# Shaping a nanobody against a GCN5-related N-acetyltransferase

The starting design is a nanobody modelled against a GCN5-related N-acetyltransferase from Dethiosulfovibrio, with all three CDR loops and part of its framework touching the target.

Target sequence: MFKNLKDVSEETRLKLLRWRNSPSVASKMLNSKEITLEEHLFWVRRVVQDVTKNILVAFYDDIPVGIISFRGIDIENQHAEWGFYIGEDKYRGRGLGSFMLREIIRIGFCEFKLRRLYTSVLSTNEKAIAMYVRYGFRIEGCWREHLFRDGKPVDIYWMGMLNTEKRADLS

Starting nanobody: EVQLQASGGGLVQAGGSLRLSCAASRSISKFFSLGWYRQAPGKQRELVASIVLKDYLDYPDSVKGRFAISRDNAENTVYLQMNSLKPEDTAVYYCNTLTPRGEEFWGQGTQVTVSS

Predicted starting complex, target first:
């Protein structure tokens, strides 16, 4: 079950900050810097009013477990960037990631009526890349050595999918 | 506080079928996930089938189309139907549940051996 960020409790909004700052989530982000509470609250206020963004919190029995994000939603050109993460380690490795990606695809193509979805991913995140390929995303570009982490350059892959390319078992 | 009892393993020839059962000591109607995992000698434990968020079924590509997870809430039992078995499916199979509150429970393993 998903709720828009504007409709979740203050407690849930604070939990999102803790997730975002956790090593397992932050290390996979393009921006790995720690986010302050003030920055987070400002971002929440701005994002819930921004028609080009949509942040959805995934719940099971009123317990938040992860988030889905859409950004750069462009109705004229019918595309959007997406991302997601699972909030805590105990929810990983159980099929939740596959569920969240299927929901991203369904929401983007069926609810938002988009023609194209895309995302970025660290070249070192082989698990995510393999998952995205399995669901029909293809590498469209590479920002070579775009980041520097732990003394090593890291590429950023950009991956995309057209609505006409989606698997038949996706709705 | 949830006890899981897995059964149904055994020796089977390649191409054959087996059905694993996992009886739970309490209701399984409200769970975050129910899953079957397997571990072959010298390898890491891997997910082979799950029911997530009540209804979502997930399978890795290696077993998709051959394995099916299901449940019977009245009997508090989770099943794994394994068809078209291959020697590489040889492993100890474990059932697992995670409650909405994050409590994880594992069953004892049941050995599945697929001869060529």
């Amino acid at each position: 079950m998903f709720k828009n960020l504007k409709d979740v409790s203050e407690e849930t909004r604070l939990k999102l900050l803790r997730w975002r700052n956790s090593p397992s989530v932050a290390s996979k982000m393009l921006n790995s810097k720690e986010i302050t509470l003030e920055e987070h609250l400002f971002w929440v206020r701005r994002v819930v009013q921004d028609v080009t963004k949509n942040i959805l919190v995934a719940f099971y029995d009123d317990i938040p477990v992860g988030i889905i994000s859409f950004r750069g939603i462009d109705i004229e050109n019918q595309h959007a960037e997406w991302g997601f993460y699972i909030g805590e380690d105990k929810y990983r490795g159980r099929g939740l990631g596959s569920f969240m990606l299927r929901e991203i695809i369904r929401i983007g193509f069926c609810e938002f009526k988009l023609r194209r979805l895309y995302t970025s991913v660290l070249s070192t995140n082989e698990k995510a890349i393999a998952m995205y390929v399995r669901y029909g995303f293809r590498i469209e570009g590479c920002w070579r050595e775009h980041l520097f982490r732990d003394g090593k350059p890291v590429d950023i892959y950009w991956m995309g999918m057209l609505n006409t390319e989606k698997r038949a078992d996706l709705s | 506080e949830v006890q899981l009892q897995a059964s149904g393993g055994g020796l089977v020839q390649a191409g054959g079928s087996l059905r694993l059962s996992c009886a739970a000591s309490r209701s399984i109607s409200k769970f975050f996930s129910l899953g079957w995992y397997r571990q072959a000698p010298g390898k890491q434990r891997e997910l082979v089938a799950s029911i997530v968020l009540k209804d979502y079924l997930d399978y890795p590509d290696s077993v998709k189309g051959r394995f099916a997870i299901s449940r019977d809430n009245a009997e508090n039992t989770v099943y794994l139907q394994m068809n078209s078995l291959k020697p590489e499916d040889t492993a100890v199979y474990y059932c697992n549940t995670l409650t909405p509150r994050g409590e994880e429970f594992w069953g004892q393993g049941t050995q599945v051996t697929v001869s060529s």

Numbering runs sequentially along each chain rather than by an antibody scheme. The binder's Phe32, Val52 and Leu53 cover a hydrophobic patch formed by target Tyr60, Val65, Tyr91, Leu96 and Phe99. Beside it, a target loop presents Arg94 to several binder residues, including Ser50, Asn96, Leu98 and Glu104.

All structures and effects here come from computation, not experiment. Each mutant is built on and compared with the template, the best design so far.

## Val52Asp

Problem: Determine whether predicted binding rises after Val52Asp.

Solution: No, it falls sharply. Val52, in CDR2, rests against target Leu96, whereas the mutant has no reliable pose. Burying a charge against a hydrocarbon side chain is probably too costly.

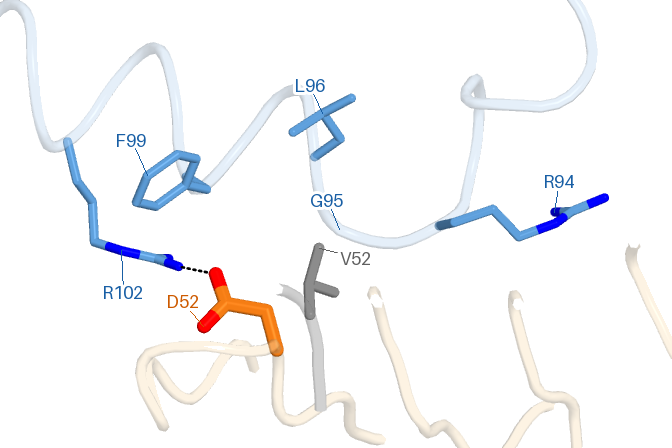
Val52Asp, with the old side chain gray, the new one orange, and target residues including Arg94, Leu96 and Phe99 blue. Each close-up shows one of several predicted models, with close polar atoms joined by dashes; the discussion ignores those that don't recur across predictions.

## Ser50Arg and Asn96Pro

Problem: Is the Ser50Arg, Asn96Pro mutant predicted to bind more tightly than the template?

Solution: No, predicted binding is far weaker. Ser50 in CDR2 hydrogen-bonds to the backbone of target Arg94, and Asn96 in CDR3 bonds to the same residue. The mutant cannot be placed with confidence. Arginine adds bulk and like charge, and proline lacks a polar side chain, so either could be responsible.

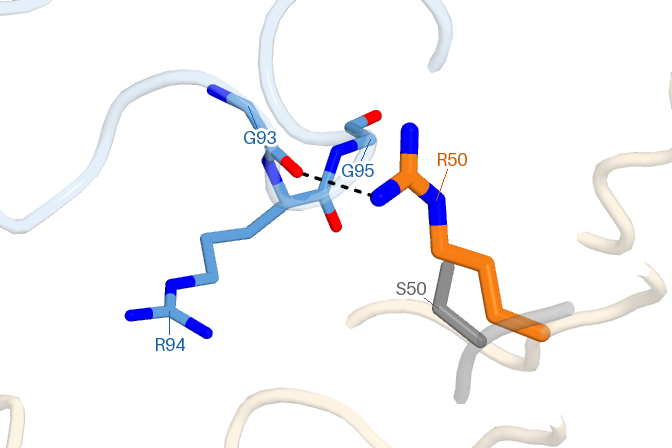
Ser50Arg beside target Gly93, Arg94 and Gly95.

## Lys54Trp

Problem: How does Lys54Trp fare against the target in the model?

Solution: It fares worse. Lys54 in CDR2 only grazes target Tyr60, while tryptophan packs against it. The added contact does not explain the decline.

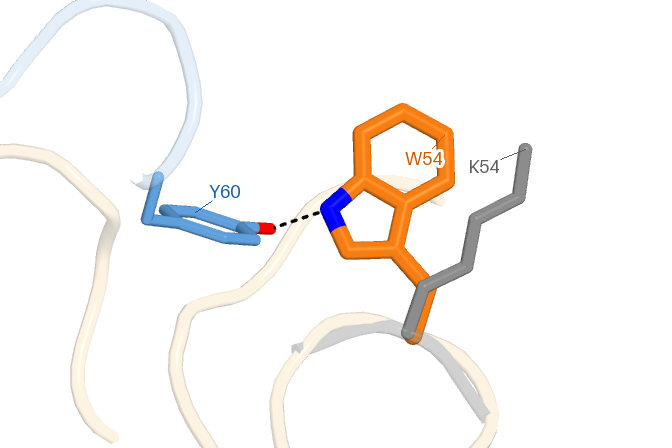
Lys54Trp beside target Tyr60.

## Asp58Tyr

Problem: For Asp58Tyr, indicate the direction of any predicted change in binding.

Solution: Upward: predicted binding improves. Asp58 in CDR2 touches target Gly95 and hydrogen-bonds to Ser98. Tyrosine packs on both, and the binder's Tyr56 takes over the bond to Ser98. A flat ring plausibly suits the surface that glycine leaves open.

Elsewhere, binder Asp61 loses contact with target Arg134, and binder Lys64 is no longer close to the like charge of target Arg167. This mutant becomes the template.

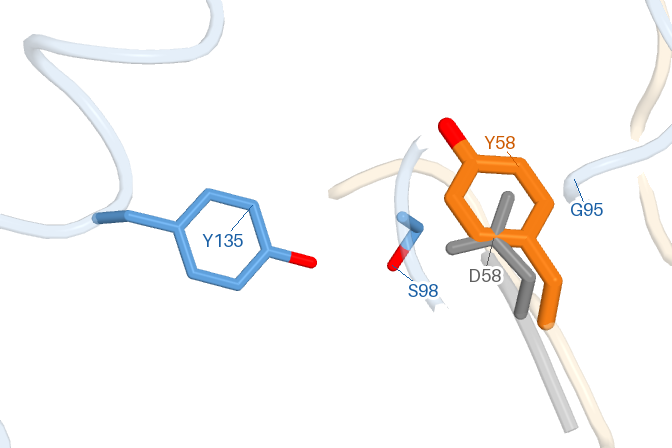
Asp58Tyr with target Gly95, Ser98 and Tyr135.

## Phe31Leu and Glu104Tyr

Problem: Determine whether predicted binding rises after Phe31Leu and Glu104Tyr.

Solution: No, it falls. Position 31 in CDR1 keeps its backbone hydrogen bond to target Tyr60. In CDR3, however, Glu104's salt bridge with target Arg94 gives way to a glancing tyrosine contact. The lost charge pair is a likely cause, though the swaps are not separated.

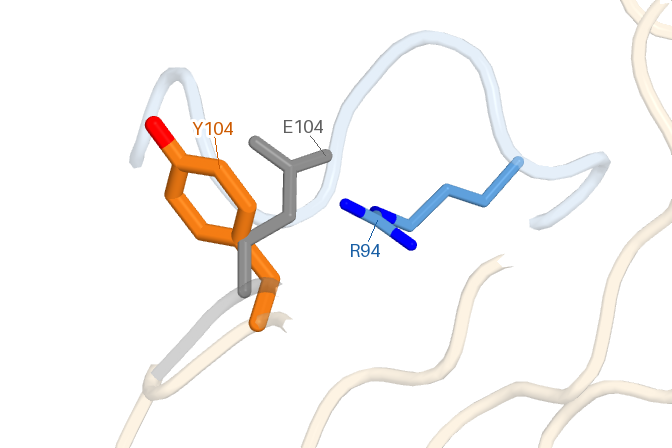
Glu104Tyr beside target Arg94.

## Leu98Glu

Problem: Is Leu98Glu expected to bind more tightly than the template?

Solution: No, predicted binding is much weaker. Leu98 in CDR3 packs against target Tyr91 and Arg94, and glutamate leaves no dependable pose. Despite the positive charge nearby, this spot seems to need hydrophobic packing.

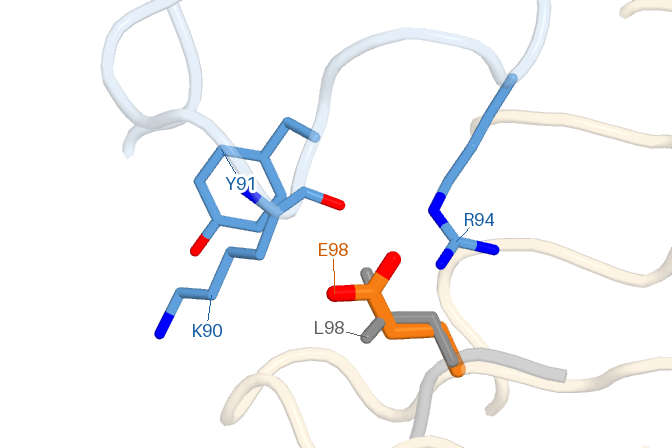
Leu98Glu among target Lys90, Tyr91 and Arg94.

## Val52Trp

Problem: How does Val52Trp fare in the model?

Solution: It fares far worse. The template's valine sits against target Gly95 and Leu96, but the mutant finds no convincing placement. Tryptophan is hydrophobic yet probably too large for the space.

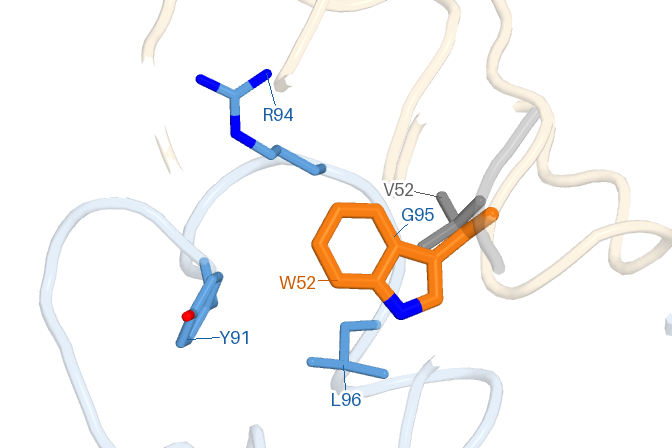
Val52Trp with target Tyr91, Arg94, Gly95 and Leu96.

## Val52Tyr

Problem: Which way, if any, does Val52Tyr move predicted binding?

Solution: Steeply downward. Replacing the valine that meets target Gly95 and Leu96 again leaves the pose uncertain. Together, the aspartate, tryptophan and tyrosine results suggest that this position needs to be both small and nonpolar.

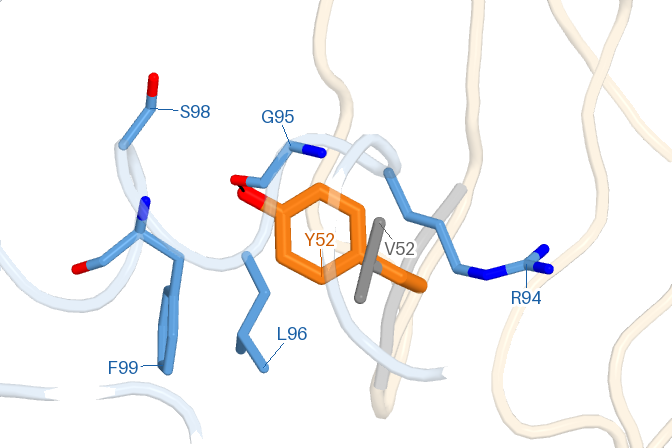
Val52Tyr with target Arg94, Gly95, Leu96, Ser98 and Phe99.

## Phe31Leu and Pro100Val

Problem: Determine whether predicted binding rises after Phe31Leu and Pro100Val.

Solution: No, it falls. Position 31 again keeps its backbone bond to target Tyr60. Pro100 in CDR3 only brushes target Ile63, whereas valine packs on Tyr60 and forms a backbone hydrogen bond to Tyr91. Meanwhile, binder Leu98 loses its packing on target Tyr91. That loss, or the removal of Phe31's ring, may outweigh the gains.

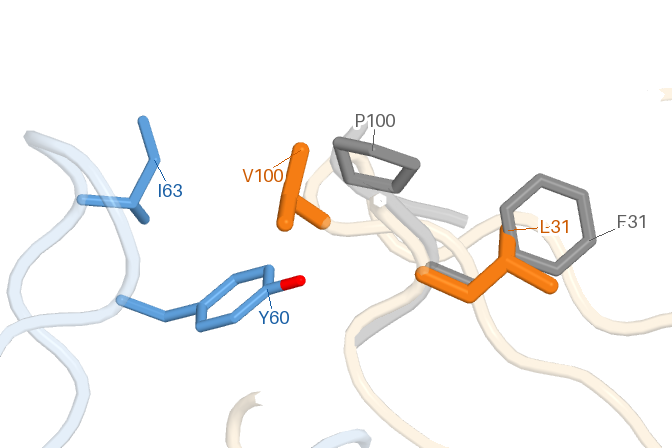
Pro100Val and Phe31Leu with target Tyr60 and Ile63.

## Gly102Leu

Problem: Is Gly102Leu predicted to bind the target more tightly than the template?

Solution: Yes, it binds more tightly in the model. Gly102 in CDR3 hardly reaches target Lys90. Leucine packs against Glu88, Lys90 and Tyr91 and makes a backbone hydrogen bond to Lys90, apparently covering unused surface. Even charged residues offer hydrocarbon stems to pack against.

Binder Val52 also trades contact with target Gly95 for Arg94, and binder Lys54 settles onto target Tyr60. The swap is carried forward.

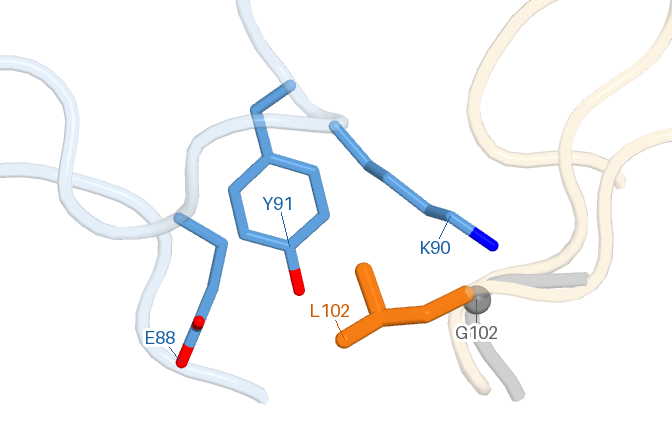
Gly102Leu with target Glu88, Lys90 and Tyr91.

## Asn96Arg

Problem: How does Asn96Arg compare with the template in the model?

Solution: It fares far worse. Asn96 hydrogen-bonds to target Arg94, and the mutant has no trustworthy pose. Arginine would crowd one positive charge against another. Along with the earlier proline mutant, this suggests that a compact hydrogen-bonding partner belongs here.

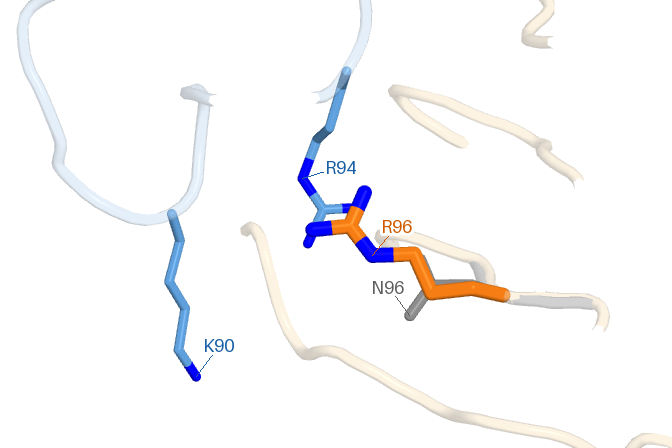
Asn96Arg, laid onto the earlier design's pose, with target Lys90 and Arg94.

## Phe31Tyr and Leu98Gln

Problem: For Phe31Tyr with Leu98Gln, indicate the direction of any predicted change in binding.

Solution: Downward: predicted binding deteriorates greatly. In the template, Phe31's backbone bonds to target Tyr60, and Leu98 packs on target Lys90, Tyr91 and Arg94. The mutant's placement is unreliable. As with glutamate, polarity at position 98 is a plausible cause, though Phe31Tyr may contribute.

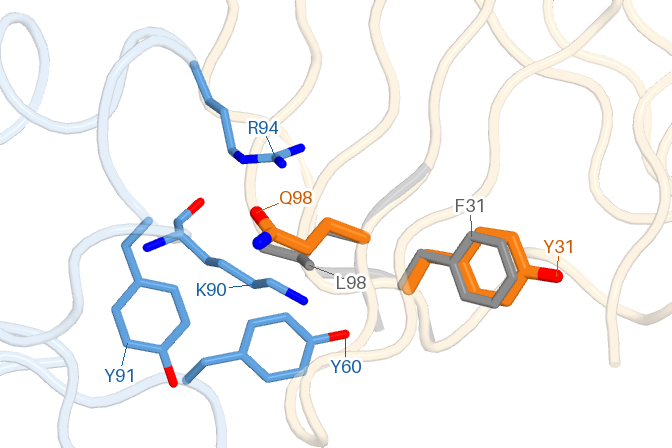
Leu98Gln and Phe31Tyr, laid onto the earlier design's pose, with target Tyr60, Lys90, Tyr91 and Arg94.

## Lys30Arg

Problem: Determine whether predicted binding rises after Lys30Arg.

Solution: No, it stays about flat. This CDR1 position keeps its backbone hydrogen bond to target Tyr60, and arginine adds a salt bridge with the target's Asp61. Water may compete for this pair, leaving little net gain. The template keeps lysine.

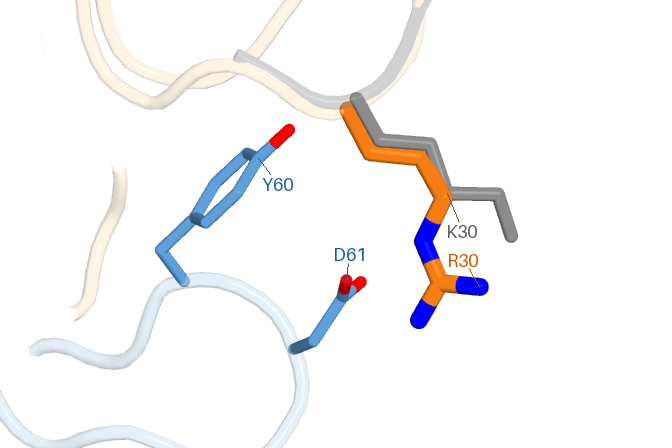
Lys30Arg with target Tyr60 and Asp61.

## Phe32His and Tyr58Lys

Problem: Is the Phe32His, Tyr58Lys mutant expected to bind more tightly than the template?

Solution: No, predicted binding is far weaker. Phe32 in CDR1 nestles among target Tyr60, Val65, Tyr91 and Leu96, while Tyr58 covers target Gly95 and Ser98. No credible pose emerges for the mutant. Both swaps put more polar groups where aromatic rings packed, so either may be to blame.

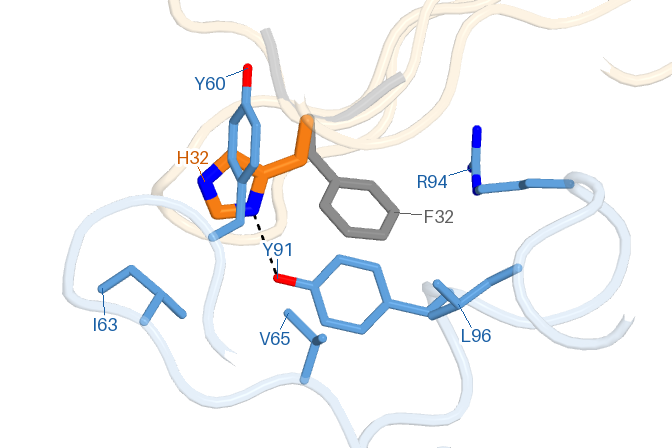
Phe32His among target Tyr60, Ile63, Val65, Tyr91, Arg94 and Leu96.

## Tyr56Phe and Pro100Val

Problem: How does the Tyr56Phe, Pro100Val mutant fare in the model?

Solution: It fares better. In CDR2, Phe56 gives up tyrosine's hydrogen bond to target Ser98 but still packs on Ser98, Phe99 and Arg102. Val100 keeps the contacts that proline now makes with target Tyr60 and Ile63, and adds packing and a backbone hydrogen bond to Tyr91. Binder Ser33 stops packing on target Arg94.

Unlike in the earlier Pro100Val mutant, Phe31 is present and Leu98 keeps its contact with target Tyr91, which may explain the different result. Neither swap can be credited alone, and both are kept.

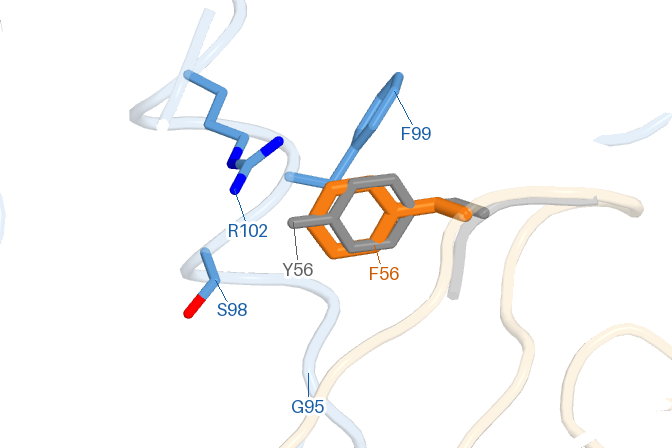
Tyr56Phe with target Gly95, Ser98, Phe99 and Arg102.

## The final design

The best design combines Tyr56Phe, Asp58Tyr, Pro100Val and Gly102Leu. Its interface is modelled with confidence, and it is predicted to bind far better than the starting nanobody.

Final sequence: EVQLQASGGGLVQAGGSLRLSCAASRSISKFFSLGWYRQAPGKQRELVASIVLKDFLYYPDSVKGRFAISRDNAENTVYLQMNSLKPEDTAVYYCNTLTVRLEEFWGQGTQVTVSS

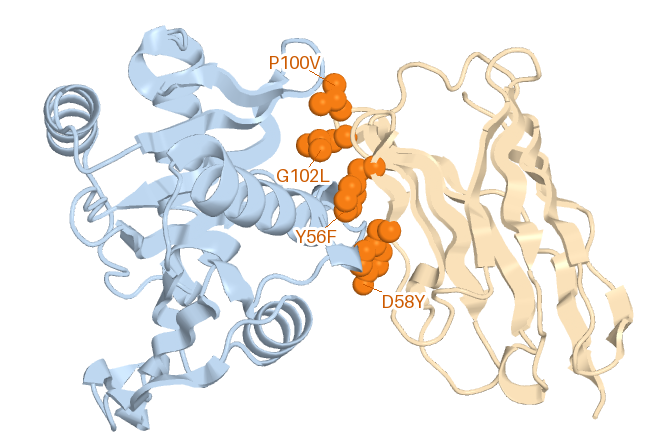
The final complex, with the target pale blue, the binder pale orange and the side chains that differ from the start as orange spheres.

## What this target wants

The predictions favor a hydrophobic core of binder Phe32, Leu53 and a small, nonpolar Val52 over the patch around target Tyr60 and Leu96. Aromatic rings at binder positions 56 and 58 suit the helix face around target Ser98. In CDR3, aliphatic side chains at 98, 100 and 102 suit the surface around target Tyr91.

Target Arg94 is the polar anchor. The models favor keeping its short hydrogen-bonding partners, binder Ser33, Ser50 and Asn96, and its salt bridge with binder Glu104.

They disfavor bulk or charge at binder position 52, polar groups at 98 and arginine at 96. Both mutants with leucine at 31 are also predicted to bind less well, so phenylalanine is the safer choice there. Extra contact alone is no guarantee: tryptophan at 54 lowers predicted binding, and a new salt bridge at 30 leaves it about the same.